# Binding to an MpsC-domain protein: a nanobody interface, position by position

The target is the Na+-translocating membrane potential-generating system MpsC domain-containing protein from Pleurocapsales.

Target sequence: MNKKVIRTKEIENLLSQKIRDAYQDRLEHKLDKVSYKLFDHTLVVMLEGITTSPEKVLRNNDRIYLANQVREVIDNVMQSQIQEIIEEVFDIKVVDFLSDTTIDNNLTGAIAIFEFKPNSI

Starting nanobody: QVQLVESGGGLVQPGGSLRLSCAASRSFSPFQRDGWYRQAPGKERESVASHPTTNYTIYADSVKGRFTISRDNAKNTVYLQMNSLKPEDTAVYYCTTGDYGSDEESWGQGTQVTVSS

Structure prediction before any mutation:
Amino acid sequence: MNKKVIRTKEIENLLSQKIRDAYQDRLEHKLDKVSYKLFDHTLVVMLEGITTSPEKVLRNNDRIYLANQVREVIDNVMQSQIQEIIEEVFDIKVVDFLSDTTIDNNLTGAIAIFEFKPNSI
Amino acid sequence: QVQLVESGGGLVQPGGSLRLSCAASRSFSPFQRDGWYRQAPGKERESVASHPTTNYTIYADSVKGRFTISRDNAKNTVYLQMNSLKPEDTAVYYCTTGDYGSDEESWGQGTQVTVSS
Repeated sequence: MNKKVIRTKEIENLLSQKIRDAYQDRLEHKLDKVSYKLFDHTLVVMLEGITTSPEKVLRNNDRIYLANQVREVIDNVMQSQIQEIIEEVFDIKVVDFLSDTTIDNNLTGAIAIFEFKPNSI
Repeated sequence: QVQLVESGGGLVQPGGSLRLSCAASRSFSPFQRDGWYRQAPGKERESVASHPTTNYTIYADSVKGRFTISRDNAKNTVYLQMNSLKPEDTAVYYCTTGDYGSDEESWGQGTQVTVSS
């Protein structure tokens, strides 16, 4: 049985709903899975199933250079969207955001680094 | 490490109101999530209302429109306002808190709410 507390699942479901909506609205694309891990004040986000149908068509017809250009644009657009969603949901400023895509594994990895503020008293 | 003390439970007639309070021993963190669970005799514990983050609230379908969760950060206190109470709301209510990224939650001792004529 999954040992994550119910409240952790609530946060991750909220993030996933907003991220999936962003991919649907901008790209008409459904992600396979989104997963999260918080390490200190760094949130790791893994998006599976990111390759869109037009990209698959290009790669299947040996237009790899063009497919890579399309991917670069998609990643730039979606990076800003994901960062905004993370900041909105947590209400914490993200001071650095890094992401990259491994096409062969159909995977985008992202790292959001939060501005850390110590707890009061 | 966080100590939680619930109060405000009691006996109330159907249609009545109660306000539960949960006082925390320290300030809430930016990653904190909190909420209320309840457990009726012979039933599994269920989530009633929560703040998964400071900006968002979630309610069980059975309490939407009747219950309101709120937070006073200056007092380190979470509240549950319960209106239009029904006999099926009878349960022990527990306050919980924890940080996102941790598998551990802190729980209060619970406060009994009984809705009966």

Nothing here was measured in a laboratory: the structures are computed, and so is every effect on binding.

## CDR2 and the edge of CDR1

The first mutant carries S29N, P52N and I58N. Ser29, in CDR1, has no lasting contact with the target. In CDR2, Pro52 lies against the target's Glu10 and Ile11, and Ile58 against Glu10. Against the parent, here the starting nanobody, the triple mutant is predicted to lose on affinity. The model gives no trustworthy placement for the three asparagines. One likely factor is that polar Asn52 suits the target's Ile11 less well than proline, though the three substitutions cannot be separated.

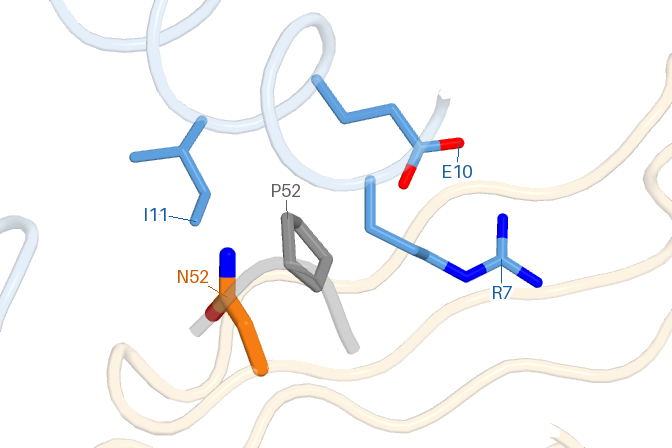
P52N laid onto the earlier design's pose, with the old side chain in gray, the new one in orange and the target's Arg7, Glu10 and Ile11 in blue. In every panel, a dashed line is a polar contact in that particular model; the text follows the consensus of the predictions, so the two can differ.

## The tip of CDR3 and its neighbours

The next mutant has one substitution, G101R. Gly101 sits near the tip of CDR3 and only grazes the target's Leu38. When introduced into this binder, G101R is predicted to impair binding to the target. The arginine's position is uncertain, and the contacts do not explain the loss.

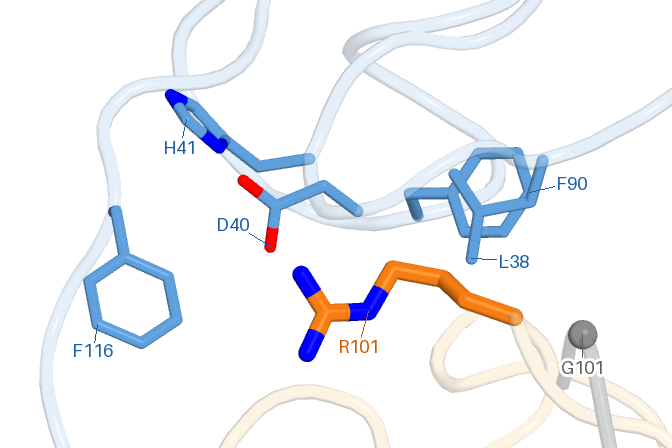
G101R laid onto the earlier design's pose, near the target's Leu38, Asp40, His41, Phe90 and Phe116.

Y100K changes the neighbouring residue. Tyr100 covers a largely hydrophobic patch of the target, touching Thr8, Ile11, Glu12, Leu38, Leu43 and Phe90, and also hydrogen-bonds to Glu12. Swapping in Y100K is expected to leave the binder a weaker binder of the target. The lysine has no reliable modelled position. It brings a charge and no aromatic ring to a mostly greasy surface, which probably costs more than its attraction to Glu12 returns.

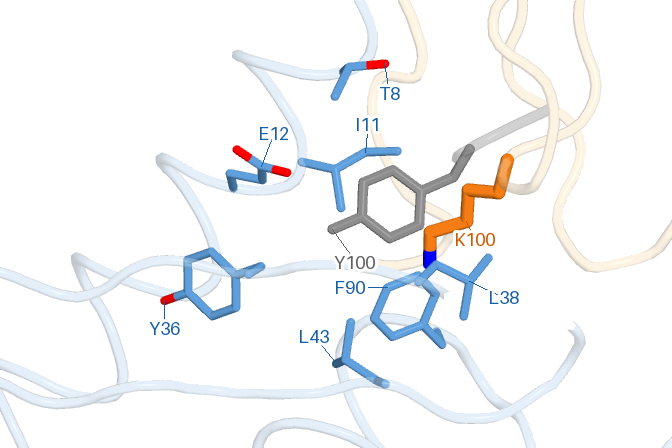
Y100K laid onto the earlier design's pose, with the target's Thr8, Ile11, Glu12, Tyr36, Leu38, Leu43 and Phe90.

Another mutant combines F31R, Y56K and Y100I. Phe31, in CDR1, nestles among the target's Leu38, Phe90, Ile92 and Phe114. Tyr56, in CDR2, rests on Leu14, Lys18 and Val89 and hydrogen-bonds to Glu88. Tyr100 makes the contacts already described. Seemingly, the triple mutant's predicted affinity for the target is lower than the parent's. None of the new side chains is placed with confidence. All three aromatic rings are gone, which may be the common cause, but no single substitution can be blamed.

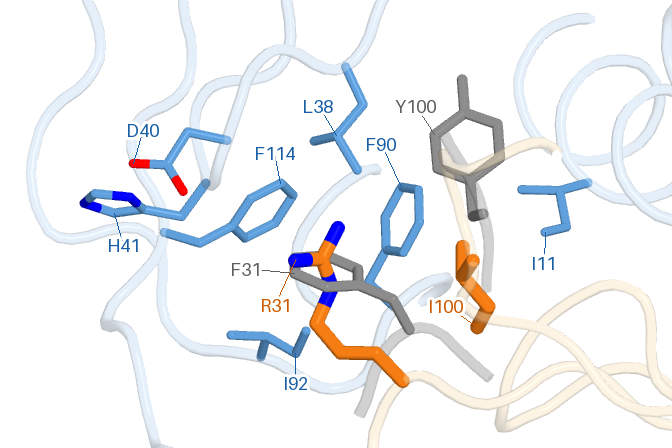
Y100I and F31R laid onto the earlier design's pose, with the target's Ile11, Leu38, Asp40, His41, Phe90, Ile92 and Phe114.

## The middle of CDR1

R33Y replaces an arginine that lies against the target's Arg7 and Ile11 and hydrogen-bonds to Thr8. The R33Y mutant is predicted to bind the target far better, so it becomes the parent. Tyr33 keeps only the packing on Arg7, while the backbone of the binder's Trp36 gains a hydrogen bond to that same arginine. The likely gain is relief from repulsion: two positive charges no longer face each other, and an aromatic ring can rest on the target's arginine instead.

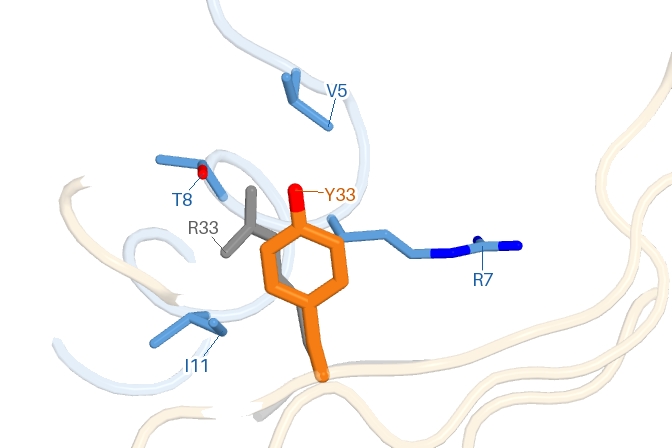
R33Y beside the target's Val5, Arg7, Thr8 and Ile11.

## CDR3, from Gly101 to Asp103

With Tyr33 in place, G101R is tried again. Gly101 still has only slight contact with the target's Leu38. Against the new parent, the G101R mutant is predicted to lose heavily on affinity. Once more the arginine cannot be placed reliably, and the contacts offer no explanation.

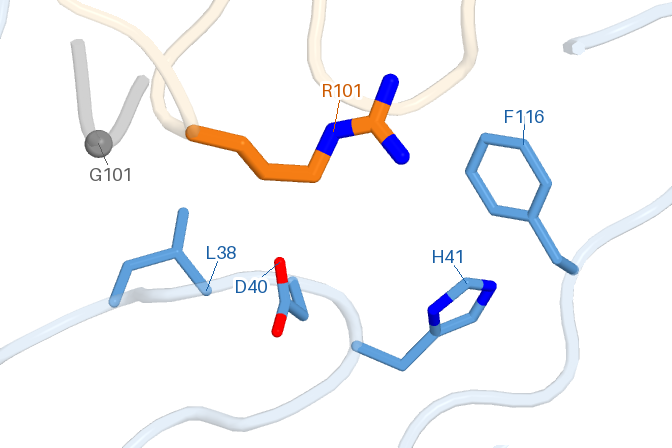
G101R near the target's Leu38, Asp40, His41 and Phe116.

D103G removes an acidic side chain that merely brushes the target's Val5. When introduced into this binder, D103G is predicted to impair binding to the target. Gly103 brushes Val5 just as lightly, and the binder's Phe31 even picks up packing on His41. The contacts therefore do not account for the loss; a missing negative charge near the target's basic Lys4 and Arg7 is one possibility.

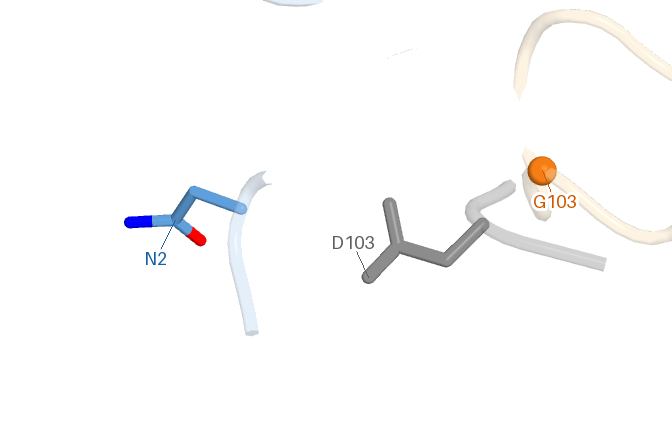
D103G beside the target's Asn2.

## Around Arg7 and the CDR3 tyrosine

G35N adds a side chain at the end of CDR1, where Gly35 lightly touches the target's Arg7. Swapping in G35N is expected to leave the binder a much weaker binder of the target. Asn35 does pack on Arg7, Tyr37 gains a hydrogen bond to Arg7, Trp107 reaches Lys3 and Phe31 reaches His41. In exchange, the hydrogen bonds to Arg7 from Trp36's backbone and from Ser47 disappear, as does Tyr37's packing on the target's Ile6. Perhaps the added bulk disturbs an arrangement that relies on glycine's small size.

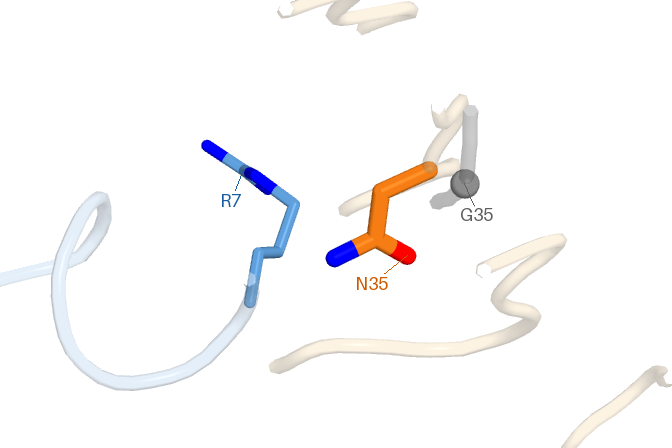
G35N beside the target's Arg7.

Y100H returns to the tyrosine that spans the target's Thr8, Ile11, Glu12, Leu38, Leu43 and Phe90 and hydrogen-bonds to Glu12. Seemingly, the Y100H mutant's predicted affinity for the target is far lower than the parent's. The histidine has no dependable placement. Its ring is smaller and more polar, so it probably covers the hydrophobic patch less well.

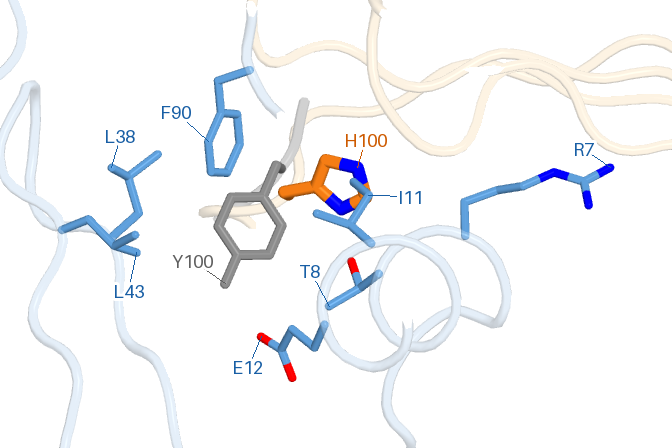
Y100H laid onto the earlier design's pose, with the target's Arg7, Thr8, Ile11, Glu12, Leu38, Leu43 and Phe90.

Y33A, D34F and Y100F come together in the next mutant. Tyr33 packs on the target's Arg7, Asp34 skims the same residue, and Tyr100 holds its broad patch and its hydrogen bond to Glu12. This mutant is predicted to bind the target far worse. The model is unsure where all three new residues go. Arg7 loses both an aromatic partner and a nearby negative charge, a plausible reason, although the effect of Y100F cannot be told apart.

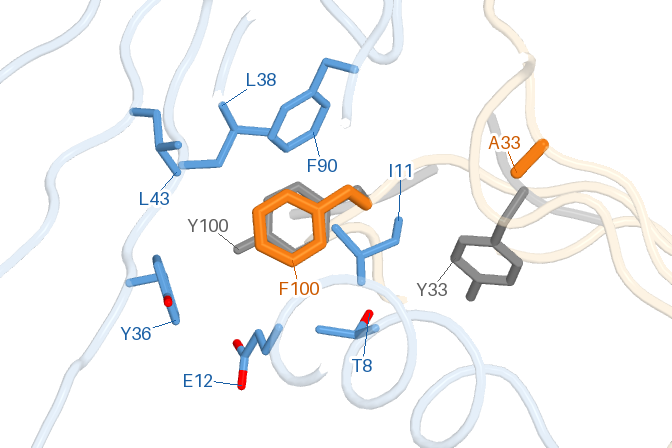
Y100F and Y33A, with the target's Thr8, Ile11, Glu12, Tyr36, Leu38, Leu43 and Phe90.

## Phe31 and the CDR2 loop

F31N alters the CDR1 phenylalanine, which in the parent sits among the target's Leu38, Phe90, Ile92, Phe114 and Phe116. Against the parent, the F31N mutant is predicted to lose on affinity by a wide margin. The asparagine has no settled position in the model. A small polar side chain is probably a poor replacement in such hydrophobic surroundings.

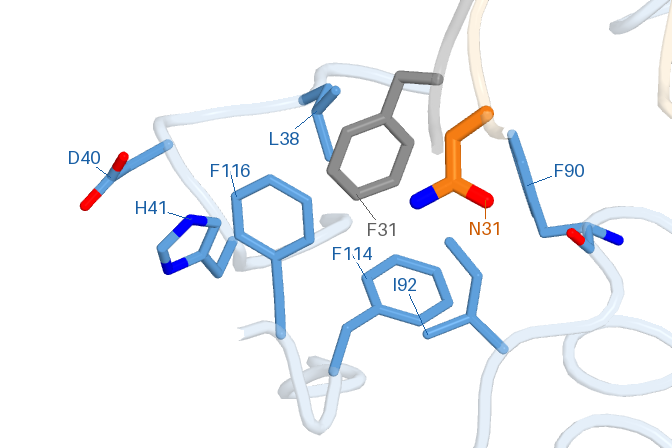
F31N laid onto the earlier design's pose, with the target's Leu38, Asp40, His41, Phe90, Ile92, Phe114 and Phe116.

F31R puts a long, charged side chain in the same pocket of target residues. When introduced into this binder, F31R is predicted to impair binding to the target severely. Arg31 is not confidently placed either. The target's Asp40 is nearby, but that evidently does not make up for setting a charge among hydrophobic residues.

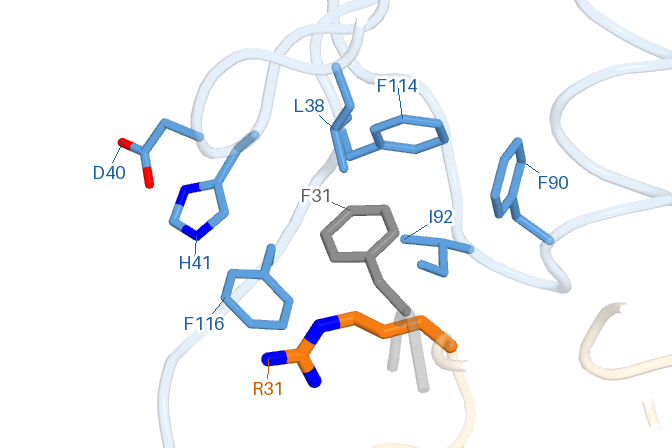
F31R laid onto the earlier design's pose, with the target's Leu38, Asp40, His41, Phe90, Ile92, Phe114 and Phe116.

The next mutant stays in CDR2 with S50F, T54S and I58S. Ser50 packs on the target's Arg7 and hydrogen-bonds to Glu10, Thr54 just reaches Asp91, and Ile58 packs on Glu10. Swapping in these three is expected to leave the binder a much weaker binder of the target. No new contact is modelled with confidence. Phenylalanine's side chain cannot hydrogen-bond to Glu10, which may matter, but the substitutions are not isolated.

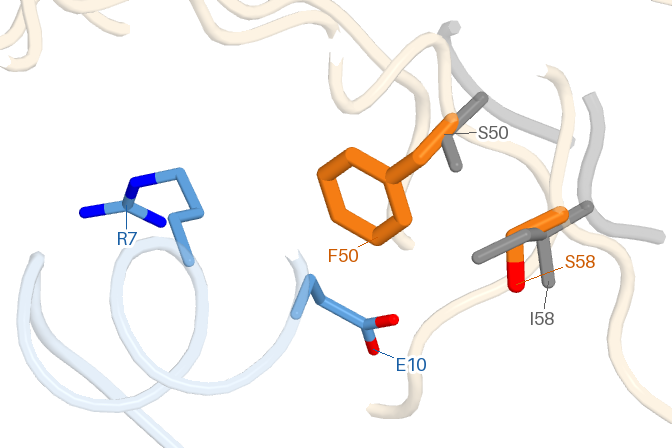
S50F and I58S beside the target's Arg7 and Glu10.

F31Y, T53L and Y56I span both loops. Phe31 fills its hydrophobic pocket. Thr53 packs on the target's Ile11, Val89 and Phe90 and hydrogen-bonds to the backbone of Val89. Tyr56 packs on Leu14, Lys18, Glu88 and Val89 and hydrogen-bonds to Lys18 and Glu88. Seemingly, this mutant's predicted affinity for the target is far lower than the parent's. The new side chains cannot be placed reliably. Leucine and isoleucine cannot replace the lost side-chain hydrogen bonds, a likely contributor, while the share due to F31Y stays unknown.

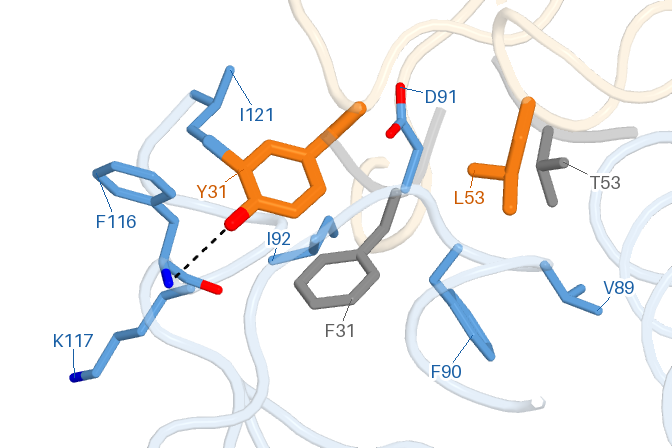
F31Y and T53L, with the target's Val89, Phe90, Asp91, Ile92, Phe116, Lys117 and Ile121.

## The two flanks of CDR3

G98L, G101R and E105D arrive together. Gly98 has no stable contact, Gly101 grazes the target's Leu38, and Glu105 packs on Val5. The triple mutant is predicted to bind the target better and becomes the parent. The whole pose shifts. Leu98 packs on Lys4 and Arg7; Arg101 lies along Leu38, Phe39 and Asp40 and hydrogen-bonds to Asp40's backbone; Asp105 packs on Lys4 and forms a salt bridge with Arg7. Thr96 also gains a hydrogen bond to Arg7, while those from Trp36 and Ser47 vanish. Better charge pairing probably helps, but the credit belongs to the set.

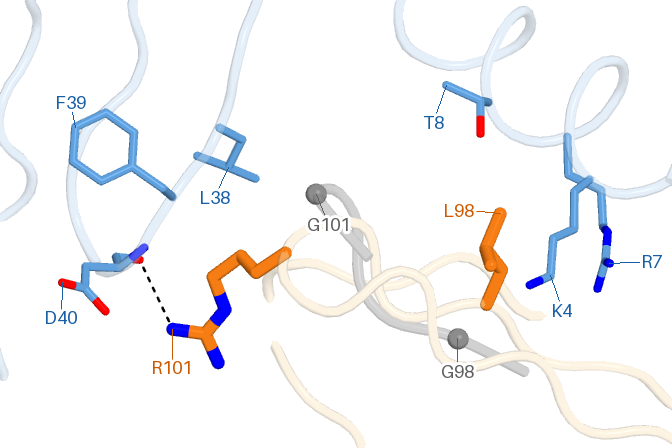
G101R and G98L, with the target's Lys4, Arg7, Thr8, Leu38, Phe39 and Asp40.

## CDR2 against Glu10 and Asp91

P52I, N55R, I58S and S102T are made on this shifted pose. Pro52 and Ile58 pack on the target's Glu10, Asn55 packs on Asp91, and Ser102, in CDR3, has no stable contact. Against the parent, the quadruple mutant is predicted to win on affinity, and it is carried forward. Ile52 touches both Glu10 and Ile11, Arg55 forms a salt bridge with Asp91, Ser58 scarcely meets Glu10, and Thr102 remains without contact. Asp105 adds a salt bridge to Lys4, although Arg101 loses its hydrogen bond to Asp40. The new charge pair at Asp91 is a likely contributor, not a proven one.

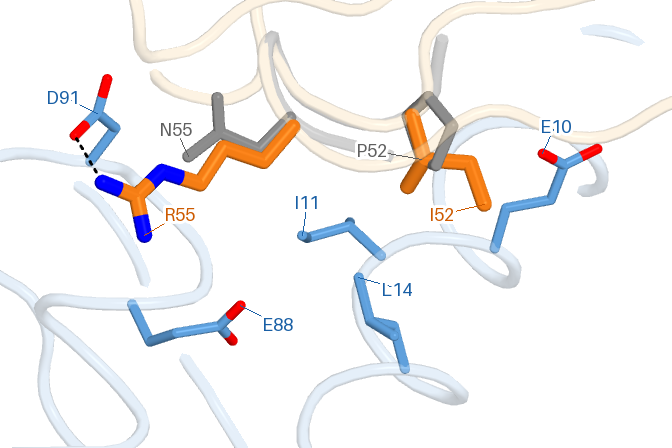
P52I and N55R, with the target's Glu10, Ile11, Leu14, Glu88 and Asp91.

This last mutant is the best design overall, predicted to bind far better than the starting nanobody. It carries R33Y, P52I, N55R, I58S, G98L, G101R, S102T and E105D.

Final nanobody: QVQLVESGGGLVQPGGSLRLSCAASRSFSPFQYDGWYRQAPGKERESVASHITTRYTSYADSVKGRFTISRDNAKNTVYLQMNSLKPEDTAVYYCTTLDYRTDEDSWGQGTQVTVSS

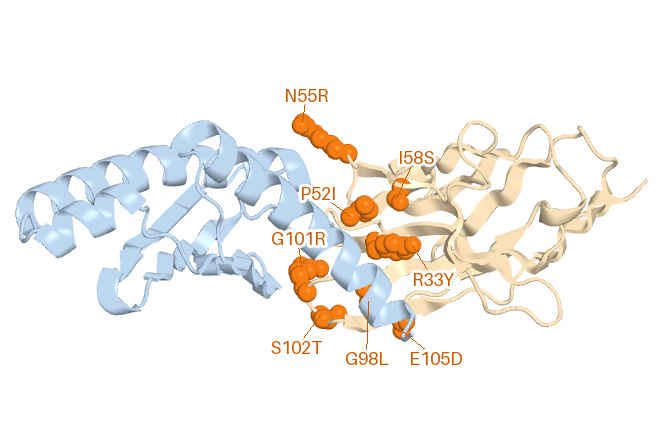
The whole final complex, with the target in pale blue, the binder in pale orange and the side chains that differ from the start as orange spheres.

## What this target wants from a binder

The predictions favor a binder that is hydrophobic at one end and acidic at the other. At position 31, keep phenylalanine for the target's Leu38, Phe90, Ile92 and Phe114: asparagine and arginine each fail alone, and tyrosine fails in company. Keep Tyr100 too, since lysine and histidine each lose alone, although in the final pose it packs only on Ile11.

The target's basic helix, with Lys3, Lys4 and Arg7, calls for aromatic or acidic partners. Tyr33 is the clearest gain, because it was tested alone against arginine. Asp103 is worth keeping, and Asp105 forms salt bridges in the final design. Leave Gly35 small.

In CDR2, the evidence comes from combinations and is weaker. It favors a hydrophobic residue at 52, arginine at 55 facing Asp91, and the hydrogen-bonding Ser50, Thr53 and Tyr56. Serine at 58 is tolerated in the final set.

Arg101 is the caution: predicted to be harmful alone on two parents, it appears in a better design only alongside Leu98 and Asp105. Avoid positive charge facing Arg7, avoid polar or charged residues at 31, and judge position 101 together with its neighbours.